# Mutating a nanobody against an anti-sigma factor antagonist

The target was an anti-sigma factor antagonist from Planctomycetia.

Target sequence: MAERQRIAVQIIGEMAVVRFADKKIIDSSNIEDMGDEMLSIVTGDHIKHVLLNFDGVEFMSSAALNKLINMDREVKKVGGVLRLCNLRAEILEVFTLTRLNRVFDIRKTESEALKAFGVTV

Starting nanobody, numbered sequentially along the chain: QVQLQESGGGLVQPGGSLRLSCAASGRTSSDGIYSWFRQAPGKEREFVAVAFWGVGFTFYADSVQGRFTVSRDDAKNTVYLQMNSLKPEDTAVYYCAILGLDESDRWKFYWGQGTQVTVSA

Structure prediction before any mutation:
Amino acid sequence: MAERQRIAVQIIGEMAVVRFADKKIIDSSNIEDMGDEMLSIVTGDHIKHVLLNFDGVEFMSSAALNKLINMDREVKKVGGVLRLCNLRAEILEVFTLTRLNRVFDIRKTESEALKAFGVTV
Amino acid sequence: QVQLQESGGGLVQPGGSLRLSCAASGRTSSDGIYSWFRQAPGKEREFVAVAFWGVGFTFYADSVQGRFTVSRDDAKNTVYLQMNSLKPEDTAVYYCAILGLDESDRWKFYWGQGTQVTVSA
């Protein structure tokens, strides 16, 4: 895949900010592409500090959650940090029920997440 | 739609073991998220364990860590909860749940009917 279709990536210094094209992350083909595109930030761009910004994402399936878990594993393998932000309340509730809130470093807003990475405005 | 049927509950002495089964019907093989919860009389339903089938990730409540193990049999479309070193505090109705979608594309846990586990001398 020469061009990313499921995510948009913004490079800020030595980290990446990821935004999602889909409001509902449910289509299995799109979820596979999204997973591959996220991993390419680490494997292709050699960036190990990643922020996933879920602004505009209304829902995601269990397959999408699995891709996030795998992304976290791969970022940790290279000594990086993955953070999530802007999870709407309904999604955050599912993270709490499934204990993903204890797996991921979740910040409320992009500004708060960027501060945690040491990025200032 | 998914229907879940738990089995394997019963009366056991402290220090004993039980294996609970959760059989899913109306489903093909999937990367679904299976969880175990329990509810003791007069208490709220509490988390026991979760398995993210597609990525081999499991997470346990602190109170059962090291004593309970989740496993599955893909051929039978069945998830198991192996409970060892049982304590009176483990007495509860145990529920299997799978994270799915309702008719409005919102997350919903689909629950089994529950199976009683009683740990007493």

Every structure and effect on binding described here was computed, so each is a plausible estimate rather than a measurement.

1. The first variant carried G32→A in CDR1, where the glycine had no stable contact with the target. With this mutation, predicted affinity was preserved. The alanine only grazed target S62. Binder D31 gained hydrogen bonds to target S62 and N66, while binder L99 lost target V94, changes that may have offset each other. The starting design was retained.

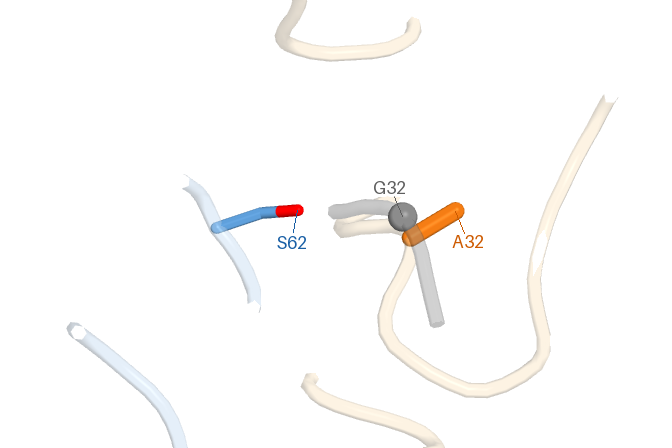
G32→A beside target S62, with the old side chain gray, the new one orange and the target blue. Throughout, dashed lines are the polar contacts of just the one model drawn; a bond that most other predictions lack is treated as absent in the text.

2. L101→Y replaced a CDR3 leucine that rested against target F59. Following this mutation, the nanobody was predicted to bind more tightly. The tyrosine kept that contact, reached target S61 and hydrogen-bonded to the side chain and backbone of target S62. A ring tipped with a hydroxyl probably suited this mix of aromatic and polar neighbours. This became the best design so far.

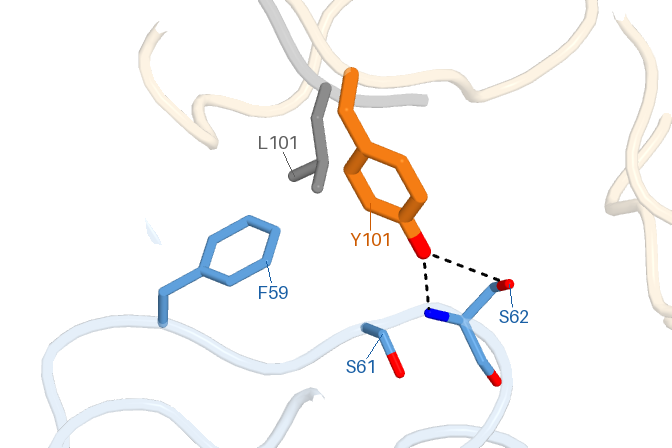
L101→Y with target F59, S61 and S62.

3. F52→Y altered a CDR2 ring lying against target I69 and L100, while R106→G removed a CDR3 side chain that brushed target F59. Their computed effect on binding, judged against the best design so far, was a reduction. Y52 added hydrogen bonds to target T98, G106 made no lasting contact, and binder Y101 lost target S61. Burying a hydroxyl or loosening CDR3 could have been costly. Neither mutation was kept.

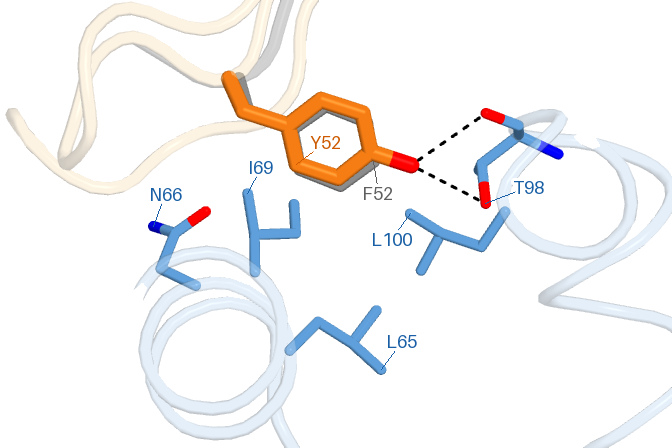
F52→Y with target L65, N66, I69, T98 and L100.

4. G32→A was tried again, now alongside binder Y101, with the glycine still making no stable target contact. It was a predicted gain for binding and was carried forward. The alanine made no stable contact either, but binder W107 gained packing against target S62 and lost it against M60. The methyl group may have restrained CDR1 in a way that helped only with Y101 present, though the contacts did not establish this.

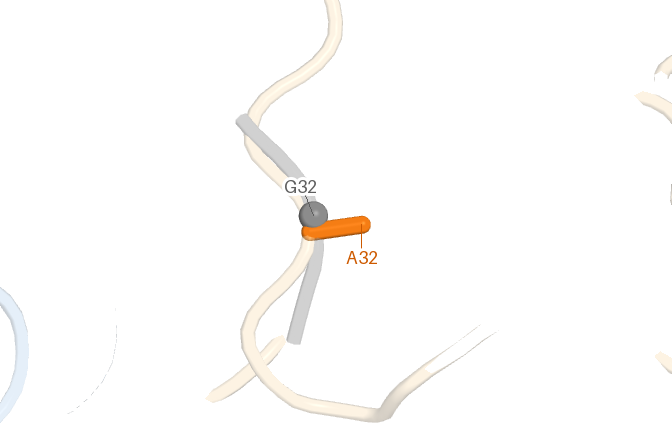
G32→A, with no target residue close enough to draw.

5. F59→L shortened a binder CDR2 residue touching target R99 and R102, and G100→D changed a CDR3 glycine with no regular target contact. When both were made, modelled affinity climbed. L59 kept only target R99, and D100 found no steady partner. These contacts did not explain the gain, and neither mutation could be credited alone. Both joined the best design so far.

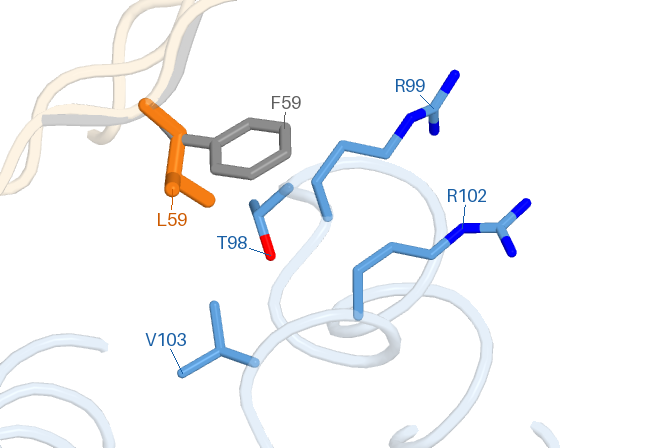
Binder F59→L with target T98, R99, R102 and V103.

6. W107→I replaced the CDR3 tryptophan that lay against target F59, S61, S62, L65 and V94 and hydrogen-bonded to the backbone of target M60. After this mutation, the nanobody was expected to bind less tightly. Isoleucine reached only target V94. It was probably too small to cover the patch, and its side chain could not donate a hydrogen bond. The tryptophan stayed.

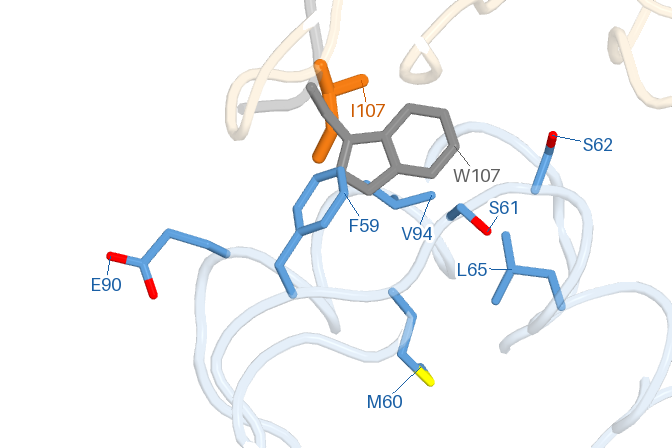
W107→I with target F59, M60, S61, S62, L65, E90 and V94.

7. I33→P changed a CDR1 residue touching target S62 and T98, and Y101→L removed the CDR3 ring beside target F59 and S61. Relative to the best design so far, the predicted effect was weaker binding. Proline only skimmed the isoleucine's partners, leucine had no stable contact, and binder D105 lost its salt bridge to target K24. Poorer packing in either loop could have been responsible, and the pair was dropped.

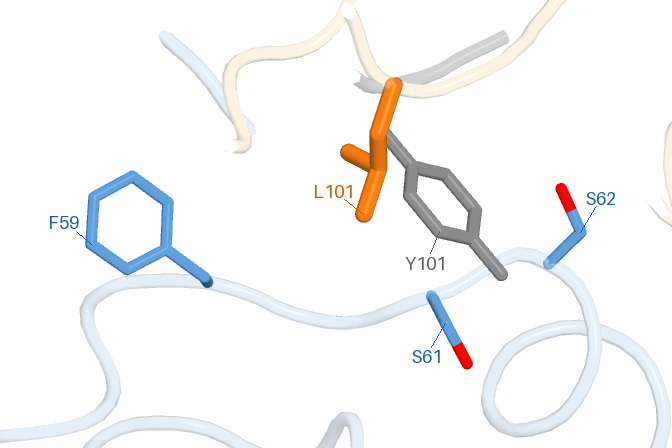
Y101→L with target F59, S61 and S62.

8. G54→A added a methyl group to a CDR2 glycine in marginal contact with target N66. The mutation was computed to be neutral for binding. Alanine touched N66 just as lightly, suggesting that there was room for the methyl but little for it to bury. It was not adopted.

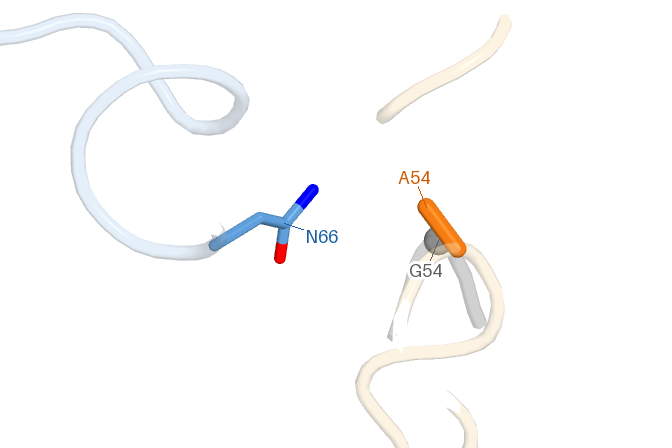
G54→A beside target N66.

9. I33→P was next made alone, replacing the isoleucine that met target S62 and T98. With proline there, predicted affinity held steady. Both contacts became faint, while binder D31 settled against target S62 and A63 and hydrogen-bonded to N66, perhaps compensating. This pointed to Y101→L, alone or in combination, as the likely liability in variant 7. The isoleucine was retained.

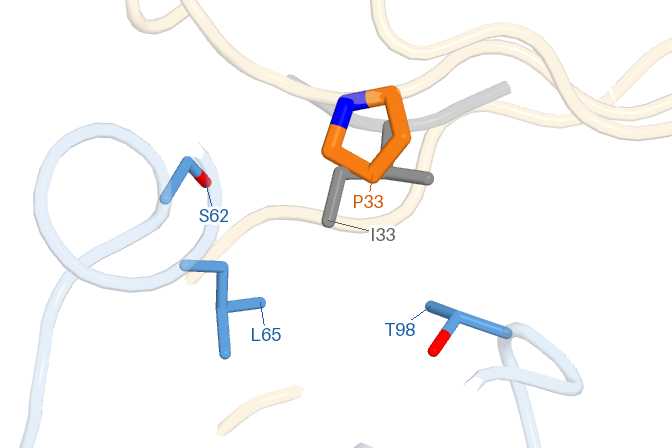
I33→P with target S62, L65 and T98.

10. T58→A trimmed a CDR2 threonine that had no persistent contact with the target. Following the mutation, the nanobody was predicted to bind as tightly as the best design so far. Alanine made no contact either, so this side chain probably contributed little to the interface. The variant was set aside.

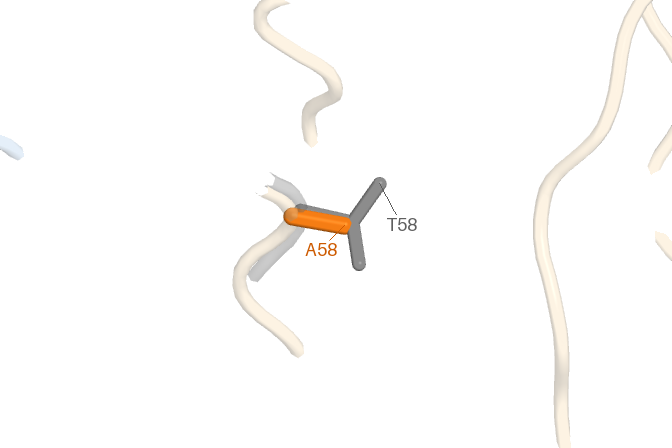
T58→A, with no target residue near enough to show.

11. F109→R put a charged side chain in place of a CDR3 ring that leaned on target L97. Its modelled effect on binding was neutral. Arginine still lay against L97 and also hydrogen-bonded to its backbone. Its long aliphatic stem and polar tip may together have made up for the ring, but the mutation was not carried forward.

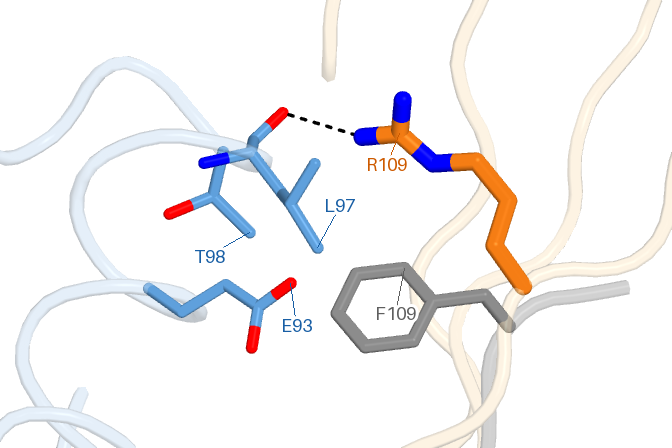
F109→R with target E93, L97 and T98.

12. R106→G, this time alone, removed the CDR3 arginine that grazed target F59. It was neutral for predicted binding and was not kept. Glycine had no stable contact. Binder Y101 lost target F59 and binder D105 lost its salt bridge, while binder D31 gained contacts with target S62, A63 and N66, possibly balancing the losses. This cast suspicion on F52→Y in variant 3, although the surrounding sequence had since changed.

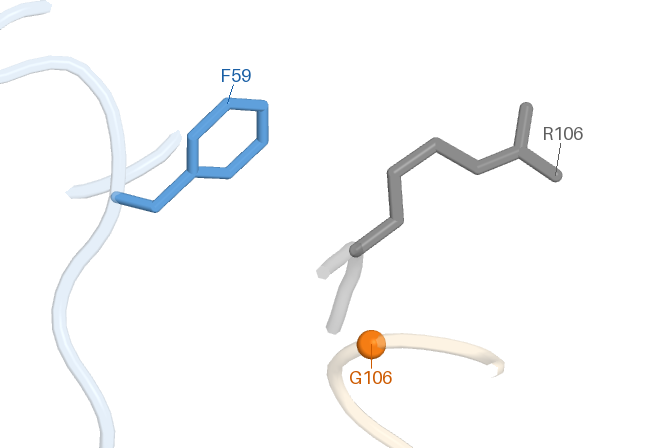
R106→G beside target F59.

13. D105→V replaced the CDR3 aspartate that formed a salt bridge with target K24 and touched target I26 and F59. With this mutation, computed affinity was maintained. Valine gave up the salt bridge but kept both hydrophobic neighbours. Charge pairs often yield little once the cost of shedding water is paid, which may have applied here. The aspartate remained.

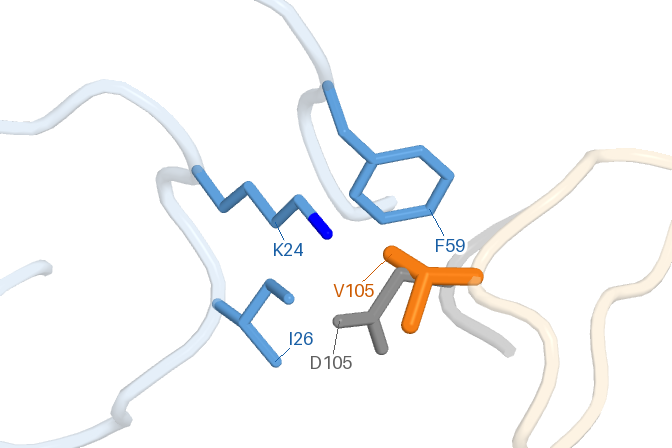
D105→V with target K24, I26 and F59.

14. D31→N removed the charge from a CDR1 residue whose backbone hydrogen-bonded to target S62. Afterwards, the nanobody was expected to bind about as tightly as before. Asparagine kept that bond and added a side-chain bond to the same serine. A contact made through the backbone would plausibly tolerate such a similar side chain. The best design so far was unchanged.

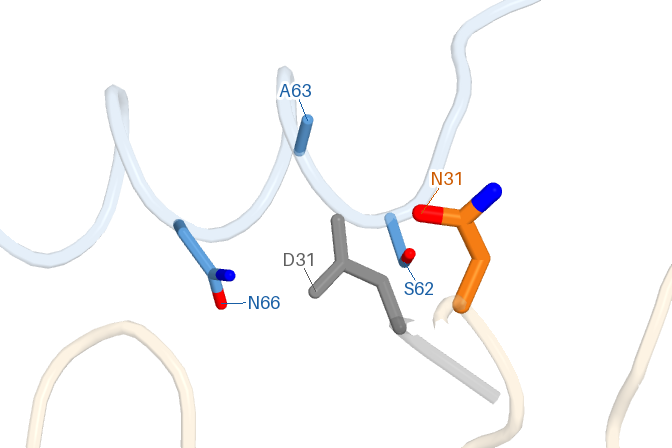
D31→N with target S62, A63 and N66.

15. W107→F put a smaller ring where the CDR3 tryptophan contacted target F59, S61, S62, L65 and V94 and bonded to the backbone of M60. The predicted effect, against the best design so far, was a reduction in binding. Phenylalanine touched all these residues but lacked the hydrogen bond. The indole NH, the larger ring or both probably mattered, although variant 9 had lost that bond without penalty. The mutation was rejected.

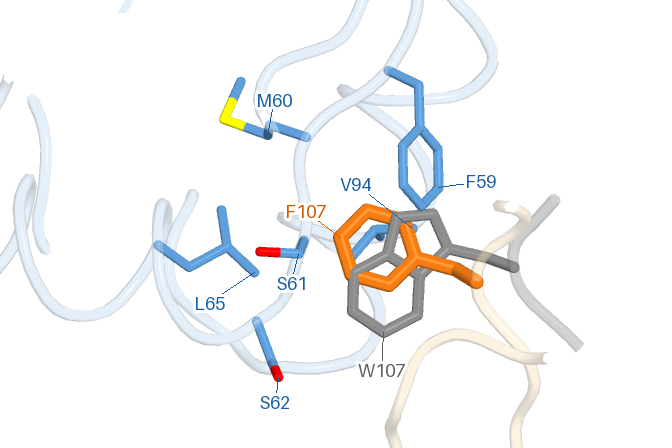
W107→F with target F59, M60, S61, S62, L65 and V94.

16. F52→Y changed the CDR2 ring nestled against target I69, T98 and L100, and Y101→R replaced the CDR3 tyrosine touching target F59 and S61. The pair was a loss for modelled binding and was discarded. Y52 again hydrogen-bonded to target T98, R101 met target I26 and F59, and binder D105 lost its bridge to target K24. A buried hydroxyl or a positive charge near K24 might have been to blame, but the effects could not be separated.

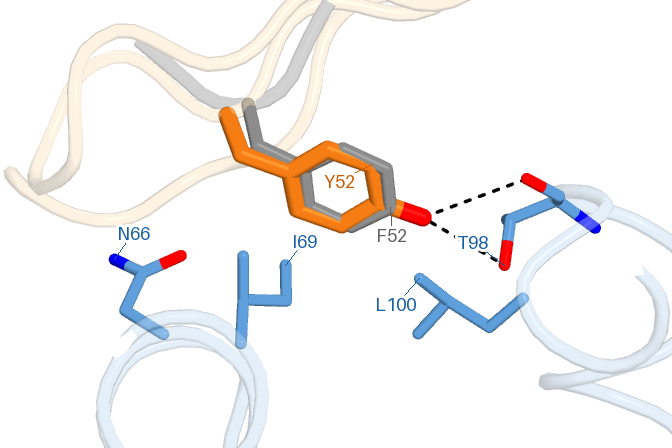
F52→Y with target N66, I69, T98 and L100.

17. V50→L enlarged a CDR2 residue that just reached target T98, and D105→E lengthened the CDR3 acid contacting target K24, I26 and F59. When both were made, predicted affinity fell. L50 pressed against target T98, which binder I33 no longer contacted, and E105 kept the salt bridge but lost target I26. Either longer side chain may have disturbed the fit, and neither was kept.

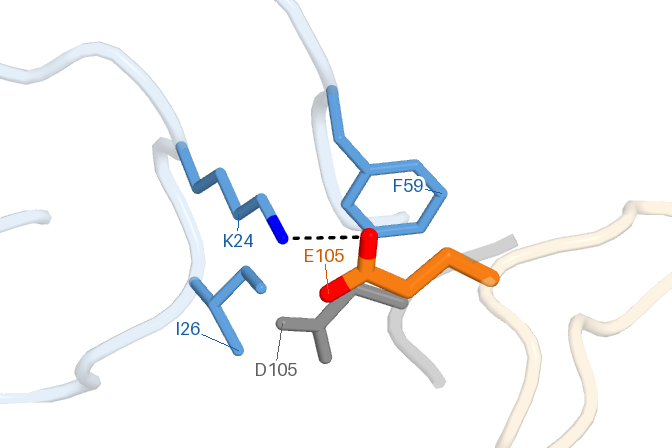
D105→E with target K24, I26 and F59.

The best design overall was variant 5, which carried G32→A, F59→L, G100→D and L101→Y. It was predicted to bind far better than the starting nanobody, and its interface was modelled with confidence.

Final sequence: QVQLQESGGGLVQPGGSLRLSCAASGRTSSDAIYSWFRQAPGKEREFVAVAFWGVGFTLYADSVQGRFTVSRDDAKNTVYLQMNSLKPEDTAVYYCAILDYDESDRWKFYWGQGTQVTVSA

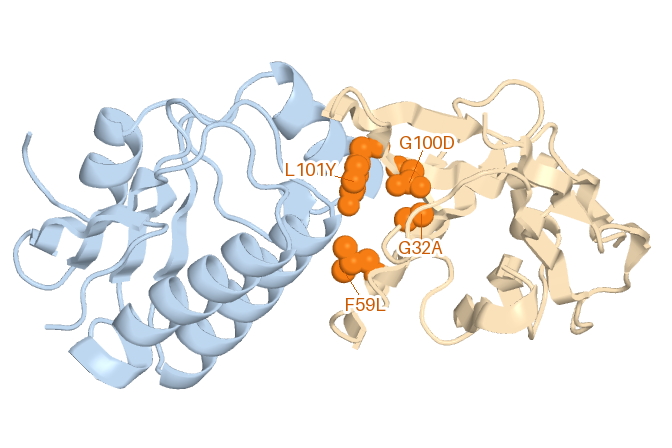
The final complex, with the target pale blue, the binder pale orange and the side chains that differ from the start as orange spheres.

Against this target, the predictions favored large aromatic CDR3 side chains with a polar group over the surface around target F59, S61 and S62. Tryptophan at binder position 107 outperformed both isoleucine and phenylalanine, and tyrosine at 101 outperformed leucine. They also favored alanine at 32 once Y101 was present, and L59 with D100 as a pair.

In CDR2, binder F52, V55 and F57 supplied hydrophobic cover for target I69 and its neighbours, while L59 and framework F47 met target R99. Binder F47, V55 and F57 were never varied, so their roles rested on modelled contacts alone. Binder positions 31, 33, 54, 58, 105, 106 and 109 each tolerated the single mutation tried, even when it removed the salt bridge to target K24.

The predictions argued against shrinking W107 or giving up Y101. Less certainly, because these were tested only in pairs, they also disfavored tyrosine at 52 and longer side chains at 50 and 105 together. An added hydrogen bond was not by itself a reliable sign of tighter predicted binding.